A leucine set among the charged side chains of a helix marked the binding site on the target, a bacterial DUF4440 domain-containing protein. Beside that helix ran strands bearing arginine, histidine and lysine, and a 64-residue minibinder was modelled across both surfaces. All structures and binding outcomes described here were computed, and none came from an assay.

Target sequence: MKLQTTLTTVLALATGAAEARDPAQDERELLKVEAALCRAFETGDVATLRKSLDARFTLTDSKGTVTDLEQNLAEVAKKDPVYEVFRNHHQKIRLYGDAAVVTGITTLKGHSGKTQFEGDFQFTDTWVYRDGQWKLAASHATRLSK

Starting binder sequence: MSDRERKIRELKEDTKQFDDPTDVYDSPFYSRRFGDMPDDDVRKVLIEVLEEREEEREERGEEQ

Here is the predicted structure of the unmutated complex.
């Protein structure tokens, strides 16, 4: 092992400070994972959802109903509802180390059987960094009036 | 240059002025100037700005 001539790297290793993640990298990864989750809902990709949703994930909808991970995965697997559009925009990201709070707007369009639906939803999402990746731990959404 | 390409460039320029790129959504006249952009285009700009900052920090990280 070679040390740099300044030994600054040695001091950092001795203090354990060297492995802090770059906040810009965290924000970028959150934007990417969030987009991948949106696409997984649109395509019914249960495997991607299971990887990116925390084991204790909960979703609170606009009526105050709370569903857990397995309930949400089962809904996606049944393809009812089918999301034709599931996209996020106007995100704001607040980083707290291994946790993040993301707010924004989800635009949804889709159907359940023959019933069409669409709407915008203001959300607050809590993410955790675990096992080398960002996982969605909780989502709370409120339907916006138009 | 197309209108789409011009808006992407303008959005990137505006985005770089913020410490947090997502603050561009709060910039003056955002809805009028950029509100009709596809959300994927906006997201790509935000990601590009963040990638550039990561690269700049990596280039300077040896100062520490």
């Amino acid at each position: 092992m070679k040390l740099q001539t300044t030994l600054t790297t040695v001091l950092a290793l001795a203090t354990g400070a060297a492995e802090a993640r770059d906040p810009a990298q965290d924000e970028r990864e959150l934007l990417k994972v969030e987009a991948a989750l949106c696409r997984a809902f649109e395509t019914g990709d249960v495997a991607t959802l299971r990887k990116s949703l925390d084991a204790r994930f909960t979703l609170t909808d606009s009526k105050g109903t709370v569903t857990d991970l397995e309930q949400n995965l089962a809904e996606v697997a049944k393809k009812d509802p089918v999301y034709e559009v599931f996209r996020n925009h106007h995100q704001k990201i607040r980083l707290y180390g291994d946790a993040a709070v993301v707010t924004g707007i989800t635009t949804l369009k889709g159907h359940s059987g023959k019933t069409q639906f669409e709407g915008d939803f203001q959300f607050t999402d809590t993410w955790v960094y675990r096992d080398g990746q960002w996982k969605l731990a909780a989502s709370h959404a409120t339907r916006l009036s138009k | 240059m197309s209108d789409r390409e011009r808006k992407i460039r303008e959005l990137k320029e505006d985005t770089k002025q913020f410490d947090d790129p997502t603050d561009v959504y709060d910039s003056p006249f955002y809805s009028r100037r950029f509100g009709d952009m596809p959300d994927d285009d906006v997201r790509k700009v935000l990601i590009e700005v963040l990638e550039e900052r990561e690269e700049e920090r990596e280039e300077r990280g040896e100062e520490q």

The binder's fourth helix laid Leu46 and Ile47 against that leucine, target Leu31, and reached from target Arg87 at one end to Asp22 at the other. Its second helix met the target from His90 to Lys92. Each trial edited the parent, meaning the best design up to that point.

In trial 1, the L50Y+D39L variant was predicted to lose much of its affinity. Binder Leu50 had rested against target Ala24, Glu27 and Arg28, while binder Asp39 had formed a salt bridge with target Arg87. No reliable complex emerged. The tyrosine may have crowded the target helix, but its effect could not be separated from that of the lost charge.

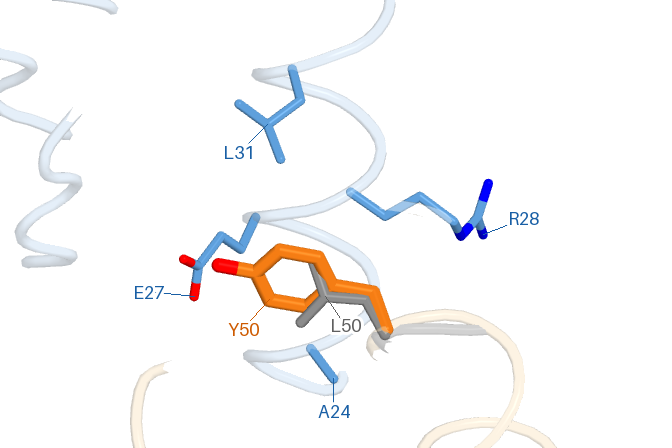
L50Y laid onto the parent's pose near target Ala24, Glu27, Arg28 and Leu31, with the old side chain gray, the new one orange and target residues blue. Here and below, any dashes link polar atoms that lie close in one sampled model; the text follows the consensus of the predictions, so the two can differ.

In trial 2, D20R+R43I seemed strongly unfavorable to modelled binding. Binder Asp20, in a loop, had sat near the like charge of target Glu27, and binder Arg43 had touched target Ala35. Reversing the loop charge could have relieved a repulsion, yet the variant found no dependable placement. Possibly the short, branched isoleucine could not replace the reach of arginine.

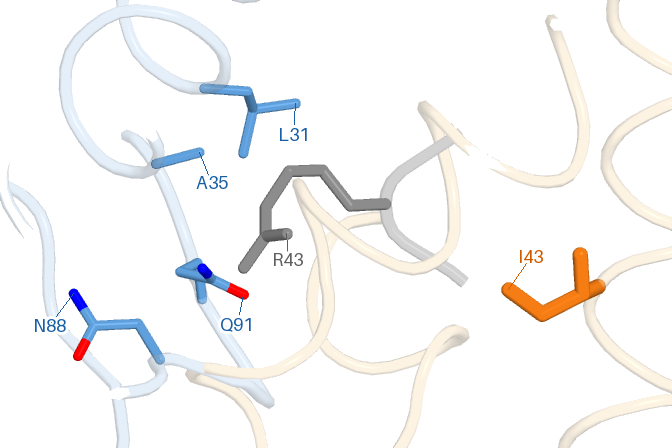
R43I laid onto the parent's pose, with target Leu31, Ala35, Asn88 and Gln91.

Under T22Q+D26Y, in trial 3, predicted binding was far worse. Both positions had faced target Lys92, binder Thr22 fitting against it and neighboring Gln91, and binder Asp26 pairing with its charge. The variant's position was uncertain, but adding bulk while withdrawing an acid plausibly spoiled the fit around the lysine.

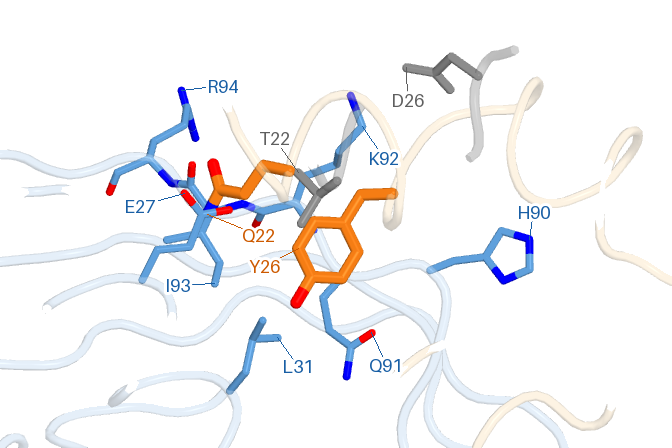
T22Q+D26Y superimposed on the parent's pose, near target His90, Gln91, Lys92 and Ile93.

The D39L+E54Q variant of trial 4 was expected to lose affinity. Binder Leu39 still lay against target Arg87 and His89, without the salt bridge. Binder Glu54 had contacted target Ala24 and Gln25 and paired with Arg28, whereas the glutamine only grazed target Asp22. Elsewhere, binder Thr22 left target Lys92, and binder Tyr25 lost its hydrogen bond to the backbone of target His90. Removing charge pairs at both ends of the helix may have loosened the whole interface.

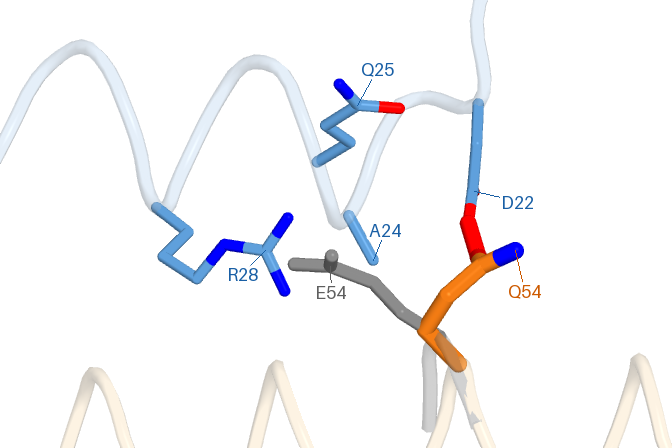
E54Q with target Asp22, Ala24, Gln25 and Arg28.

Placed in the parent in trial 5, R43S+L46K appeared highly unfavorable to computed binding. Binder Arg43 and Leu46 had covered target Ala35 and Leu31, a nonpolar stretch of the helix. No convincing arrangement replaced this one. Serine probably offered too little surface, and lysine would have brought a charge against the target leucine.

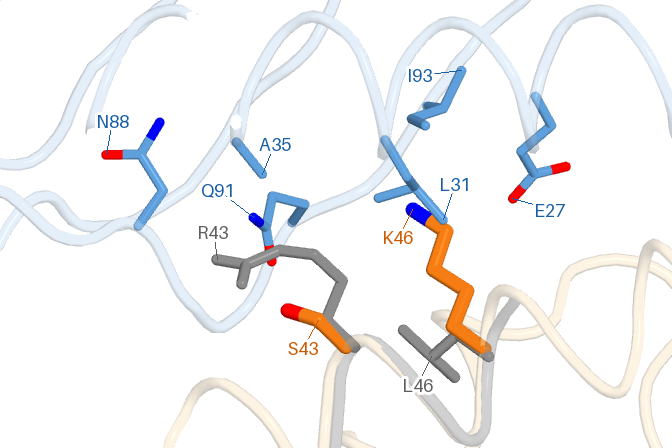
R43S+L46K laid onto the parent's pose, near target Glu27, Leu31, Ala35 and Ile93.

With D20R+R43T, in trial 6, binding was predicted to be much worse, and the complex was again poorly defined. Threonine, branched like isoleucine but polar, did not rescue the combination by taking the place opposite target Ala35. Every replacement of binder Arg43 had come with another edit, however, so the shared D20R could equally have explained trials 2 and 6.

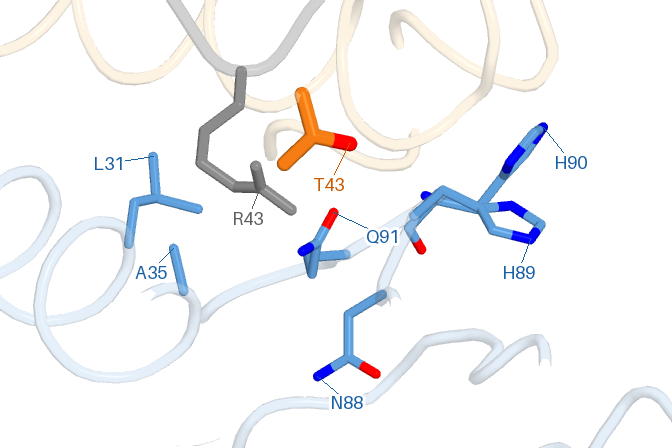
R43T superimposed on the parent's pose, with target Leu31, Ala35 and Asn88 through Gln91.

The D26E+D39S variant of trial 7 was predicted to keep roughly the parent's affinity. Both positions gave up salt bridges, binder Glu26 only brushing target Lys92 and binder Ser39 skimming target Arg87, Asn88 and His89. Target Lys92 instead gained a salt bridge from binder Asp20 and a hydrogen bond from binder Thr22, which may have compensated. The starting design remained the parent.

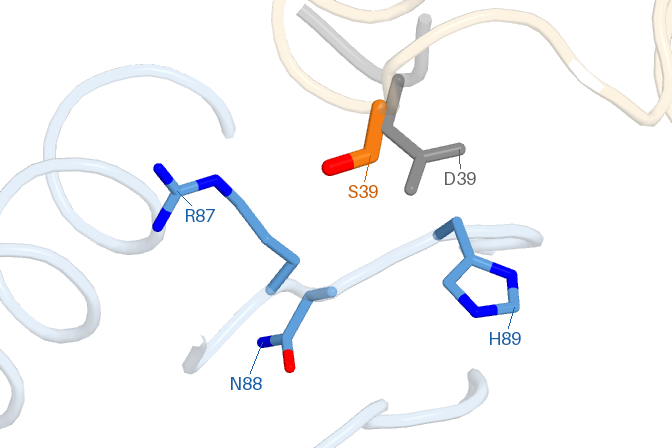
D39S with target Arg87, Asn88 and His89.

In trial 8, D39P seemed favorable to predicted binding. Proline kept the contact with target Arg87 and His89, while neighboring binder Asp40 took over the salt bridge to the arginine. Proline often suits the first turn of a helix, and here it may have steadied the backbone while supplying a compact ring for packing. Farther along, binder Glu54 left target Ala24 and approached the like charge of target Asp22. D39P was carried forward.

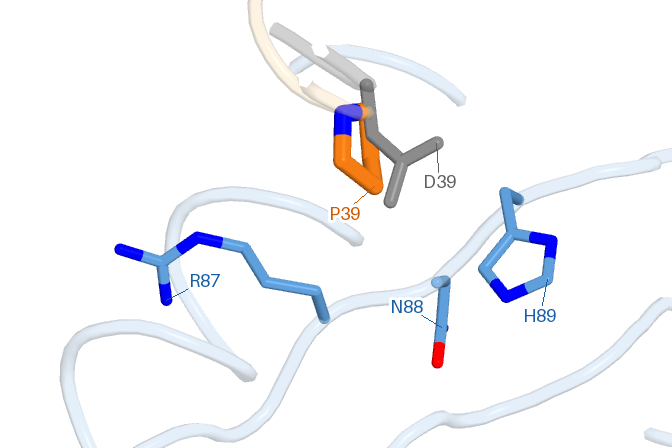
D39P with target Arg87, Asn88 and His89.

Under T22S+Y25W, in trial 9, modelled binding was far worse than for the new parent. Binder Tyr25 had lain against target His90 and hydrogen-bonded to its backbone and to target Gln91. The edits removed the tyrosine hydroxyl and trimmed a methyl group from binder Thr22, beside target Gln91 and Lys92. Either loss could have mattered, and the variant's contacts were too uncertain to decide.

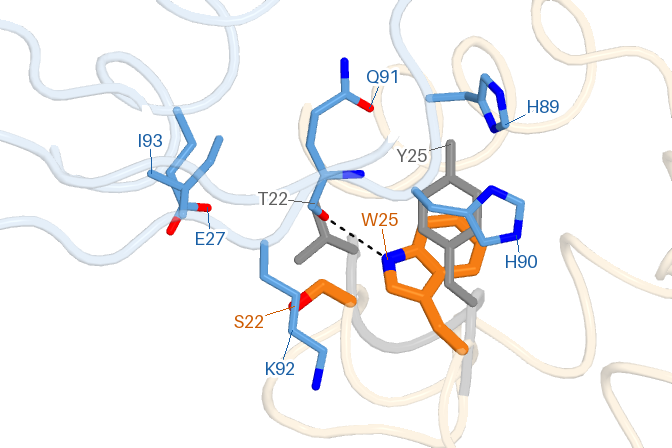
T22S+Y25W near target His89, His90, Gln91 and Lys92.

The Y25W variant of trial 10 was computed to lose a great deal of affinity. Tryptophan packed against target His89 and His90 but did not reproduce the tyrosine's hydrogen bonds. Binder Thr22 also slipped from target Gln91, although binder Leu46 gained contact with target Leu31. This edit alone could thus account for trial 9, suggesting that a larger ring was no substitute for tyrosine's fit and polar contacts.

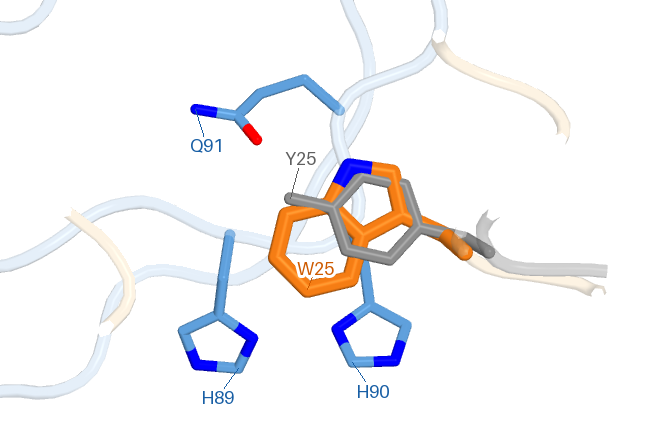
Y25W with target His89, His90 and Gln91.

In trial 11, D40E+I47Q appeared very unfavorable to predicted binding. Binder Ile47 had nestled among target Arg28, Leu31 and Lys32, where the hydrocarbon stems of the basic residues can extend the leucine's nonpolar surface. The variant could not be placed reliably. An amide probably suited that surface poorly, and lengthening binder Asp40 may have disturbed its pairing with target Arg87.

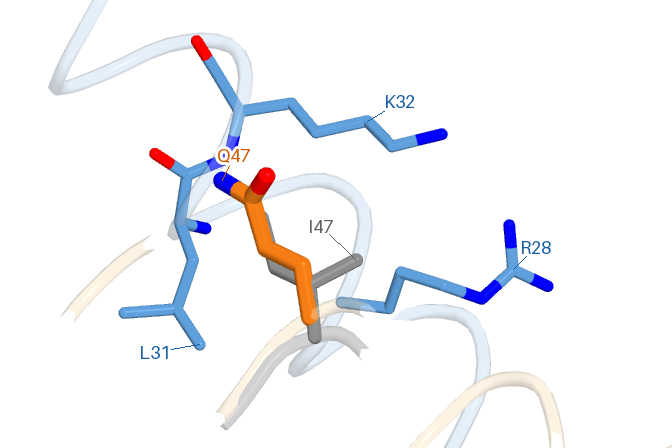
I47Q laid onto the parent's pose, with target Arg28, Leu31 and Lys32.

With D40Y+I47Y, in trial 12, computed binding was much worse, and no trustworthy complex formed. The first edit removed the acid facing target Arg87. The second put a broad ring where isoleucine had met target Leu31, perhaps more than the space between target Arg28 and Lys32 could hold.

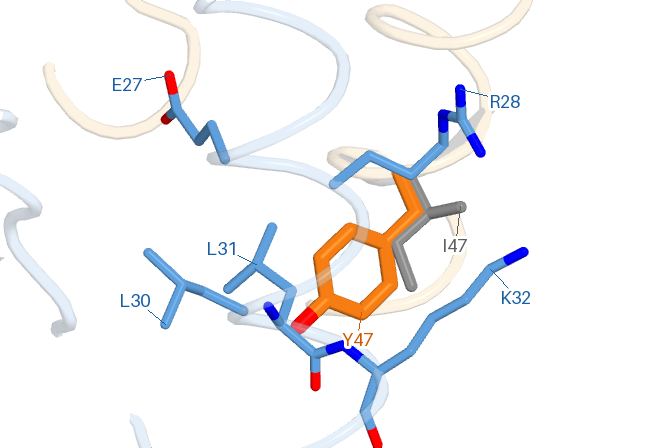
I47Y superimposed on the parent's pose, with target Glu27, Arg28, Leu30, Leu31 and Lys32.

The E51K+E54I variant of trial 13 was expected to suffer a large loss of affinity. Binder Glu51 had paired with target Lys32, while binder Glu54 had paired with target Arg28 and hydrogen-bonded to target Gln25. Removing both acids and presenting a lysine likely turned attraction into repulsion along this basic stretch, though the modelled complex was too uncertain to show it.

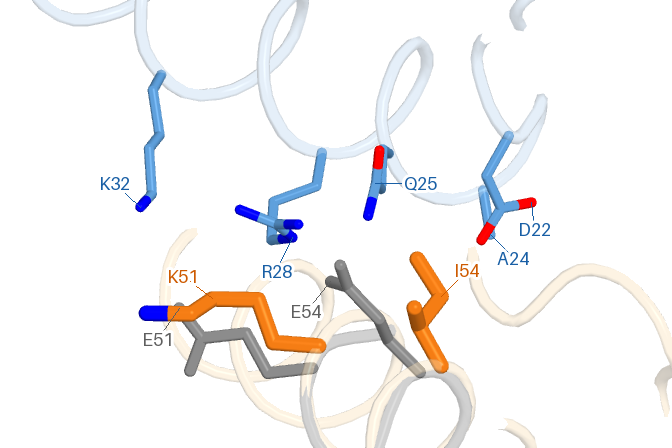
E51K+E54I laid onto the parent's pose, with target Asp22, Ala24, Gln25, Arg28 and Lys32.

Placed in the parent in trial 14, P39Q seemed strongly unfavorable to modelled binding. Glutamine retained the contact with target His89 but lost the one with Arg87. That was a modest change for so large an effect, so exchanging a rigid ring for a flexible polar chain may have carried a further cost.

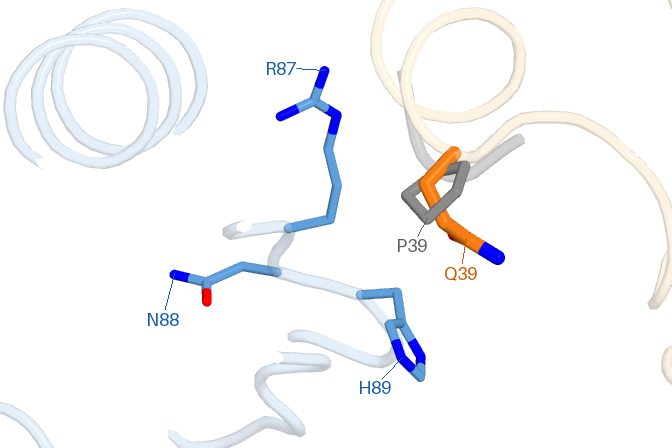
P39Q with target Arg87, Asn88 and His89.

Under I47D, in trial 15, predicted binding was far worse, and the binder had no settled position. An acid might have seemed a match for target Arg28 and Lys32, but isoleucine had also covered target Leu31. Aspartate offers little nonpolar surface and is costly to strip of water. Together with the glutamine and tyrosine variants, this single edit pointed to a need for aliphatic packing at binder position 47.

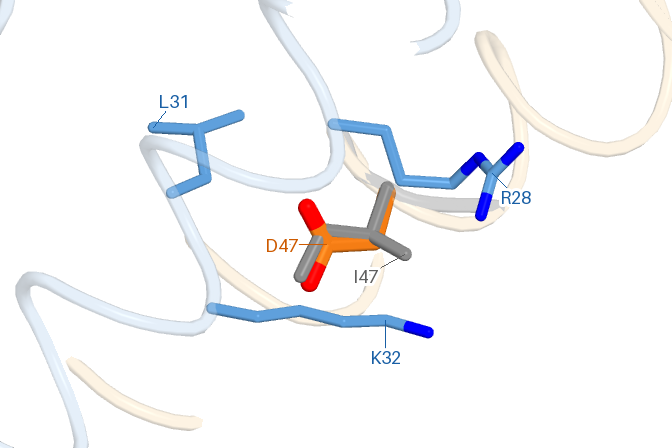
I47D superimposed on the parent's pose, with target Arg28, Leu31 and Lys32.

The D14L+K44E variant of trial 16 was predicted to gain affinity. Neither position touched the target consistently, before or after. Elsewhere, binder Leu46 settled against target Leu31, and binder Glu54 returned to target Ala24, away from Asp22. The contacts did not reveal how the edits acted. Leucine may have stabilized the binder's first helix, or glutamate may have complemented the basic site from a distance. Both edits joined D39P in the parent.

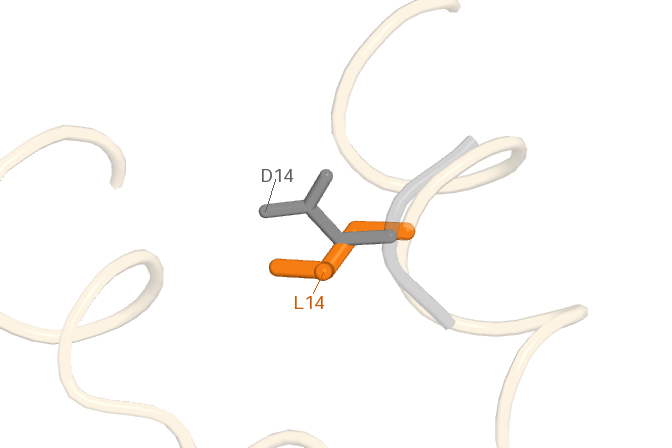
D14L, with no target residue near enough to be drawn.

In trial 17, P39Y+E51Q appeared favorable to computed binding. Tyrosine, like proline, lay against target Arg87 and His89, side chains on which an aromatic ring can stack. Binder Gln51 stayed against target Arg28 but gave up the salt bridge to Lys32, and binder Tyr25 lost its hydrogen bond to the target His90 backbone while keeping that to Gln91. Better packing at binder position 39 may have outweighed these losses, although neither edit was tested alone. Both were kept.

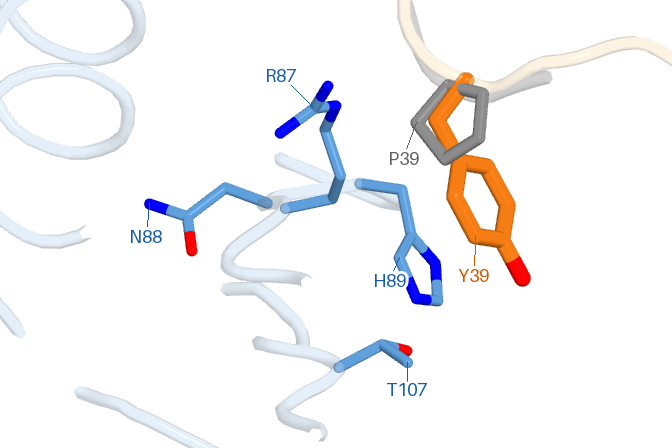
P39Y with target Arg87, Asn88, His89 and Thr107.

This variant was the best overall. It differed from the start by D14L+D39Y+K44E+E51Q and was predicted to bind far better, with a confidently modelled interface.

Final binder sequence: MSDRERKIRELKELTKQFDDPTDVYDSPFYSRRFGDMPYDDVREVLIEVLQEREEEREERGEEQ

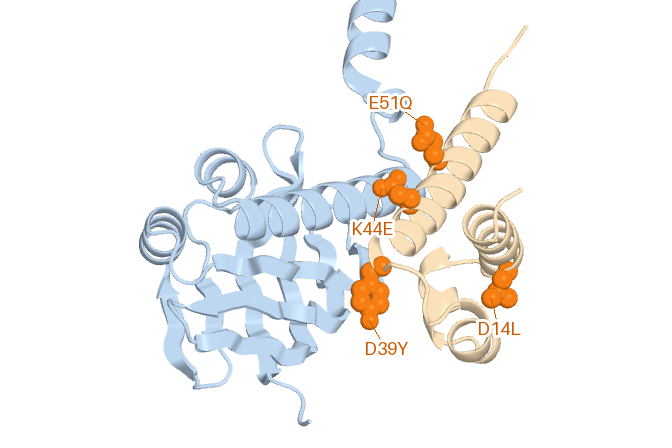
The whole final complex, with the target pale blue, the binder pale orange and side chains that differ from the start as orange spheres.

The predictions favored an aliphatic center with a largely acidic rim. At the center, binder Leu46, Ile47 and Leu50 covered target Leu31 and the adjoining helix, with the clearest evidence for Ile47, and binder Arg43 reached target Ala35. On the rim, binder Asp23 and Asp26 paired with target Lys92, binder Asp40 with target Arg87, binder Glu54 with target Arg28, and binder Arg57 with target Asp22. Along the strands, the favored binder kept a compact Thr22 and a hydrogen-bonding Tyr25, and offered target Arg87 and His89 a ring, proline or tyrosine, from position 39.

The predictions disfavored tryptophan at binder position 25, glutamine at 39 and aspartate at 47. On the weaker evidence of paired edits, they also argued against polar or oversized side chains in the center and against shortening binder Arg43. Individual salt bridges could be traded or given up, but both variants that lost the acid facing target Arg28 were predicted to bind less well.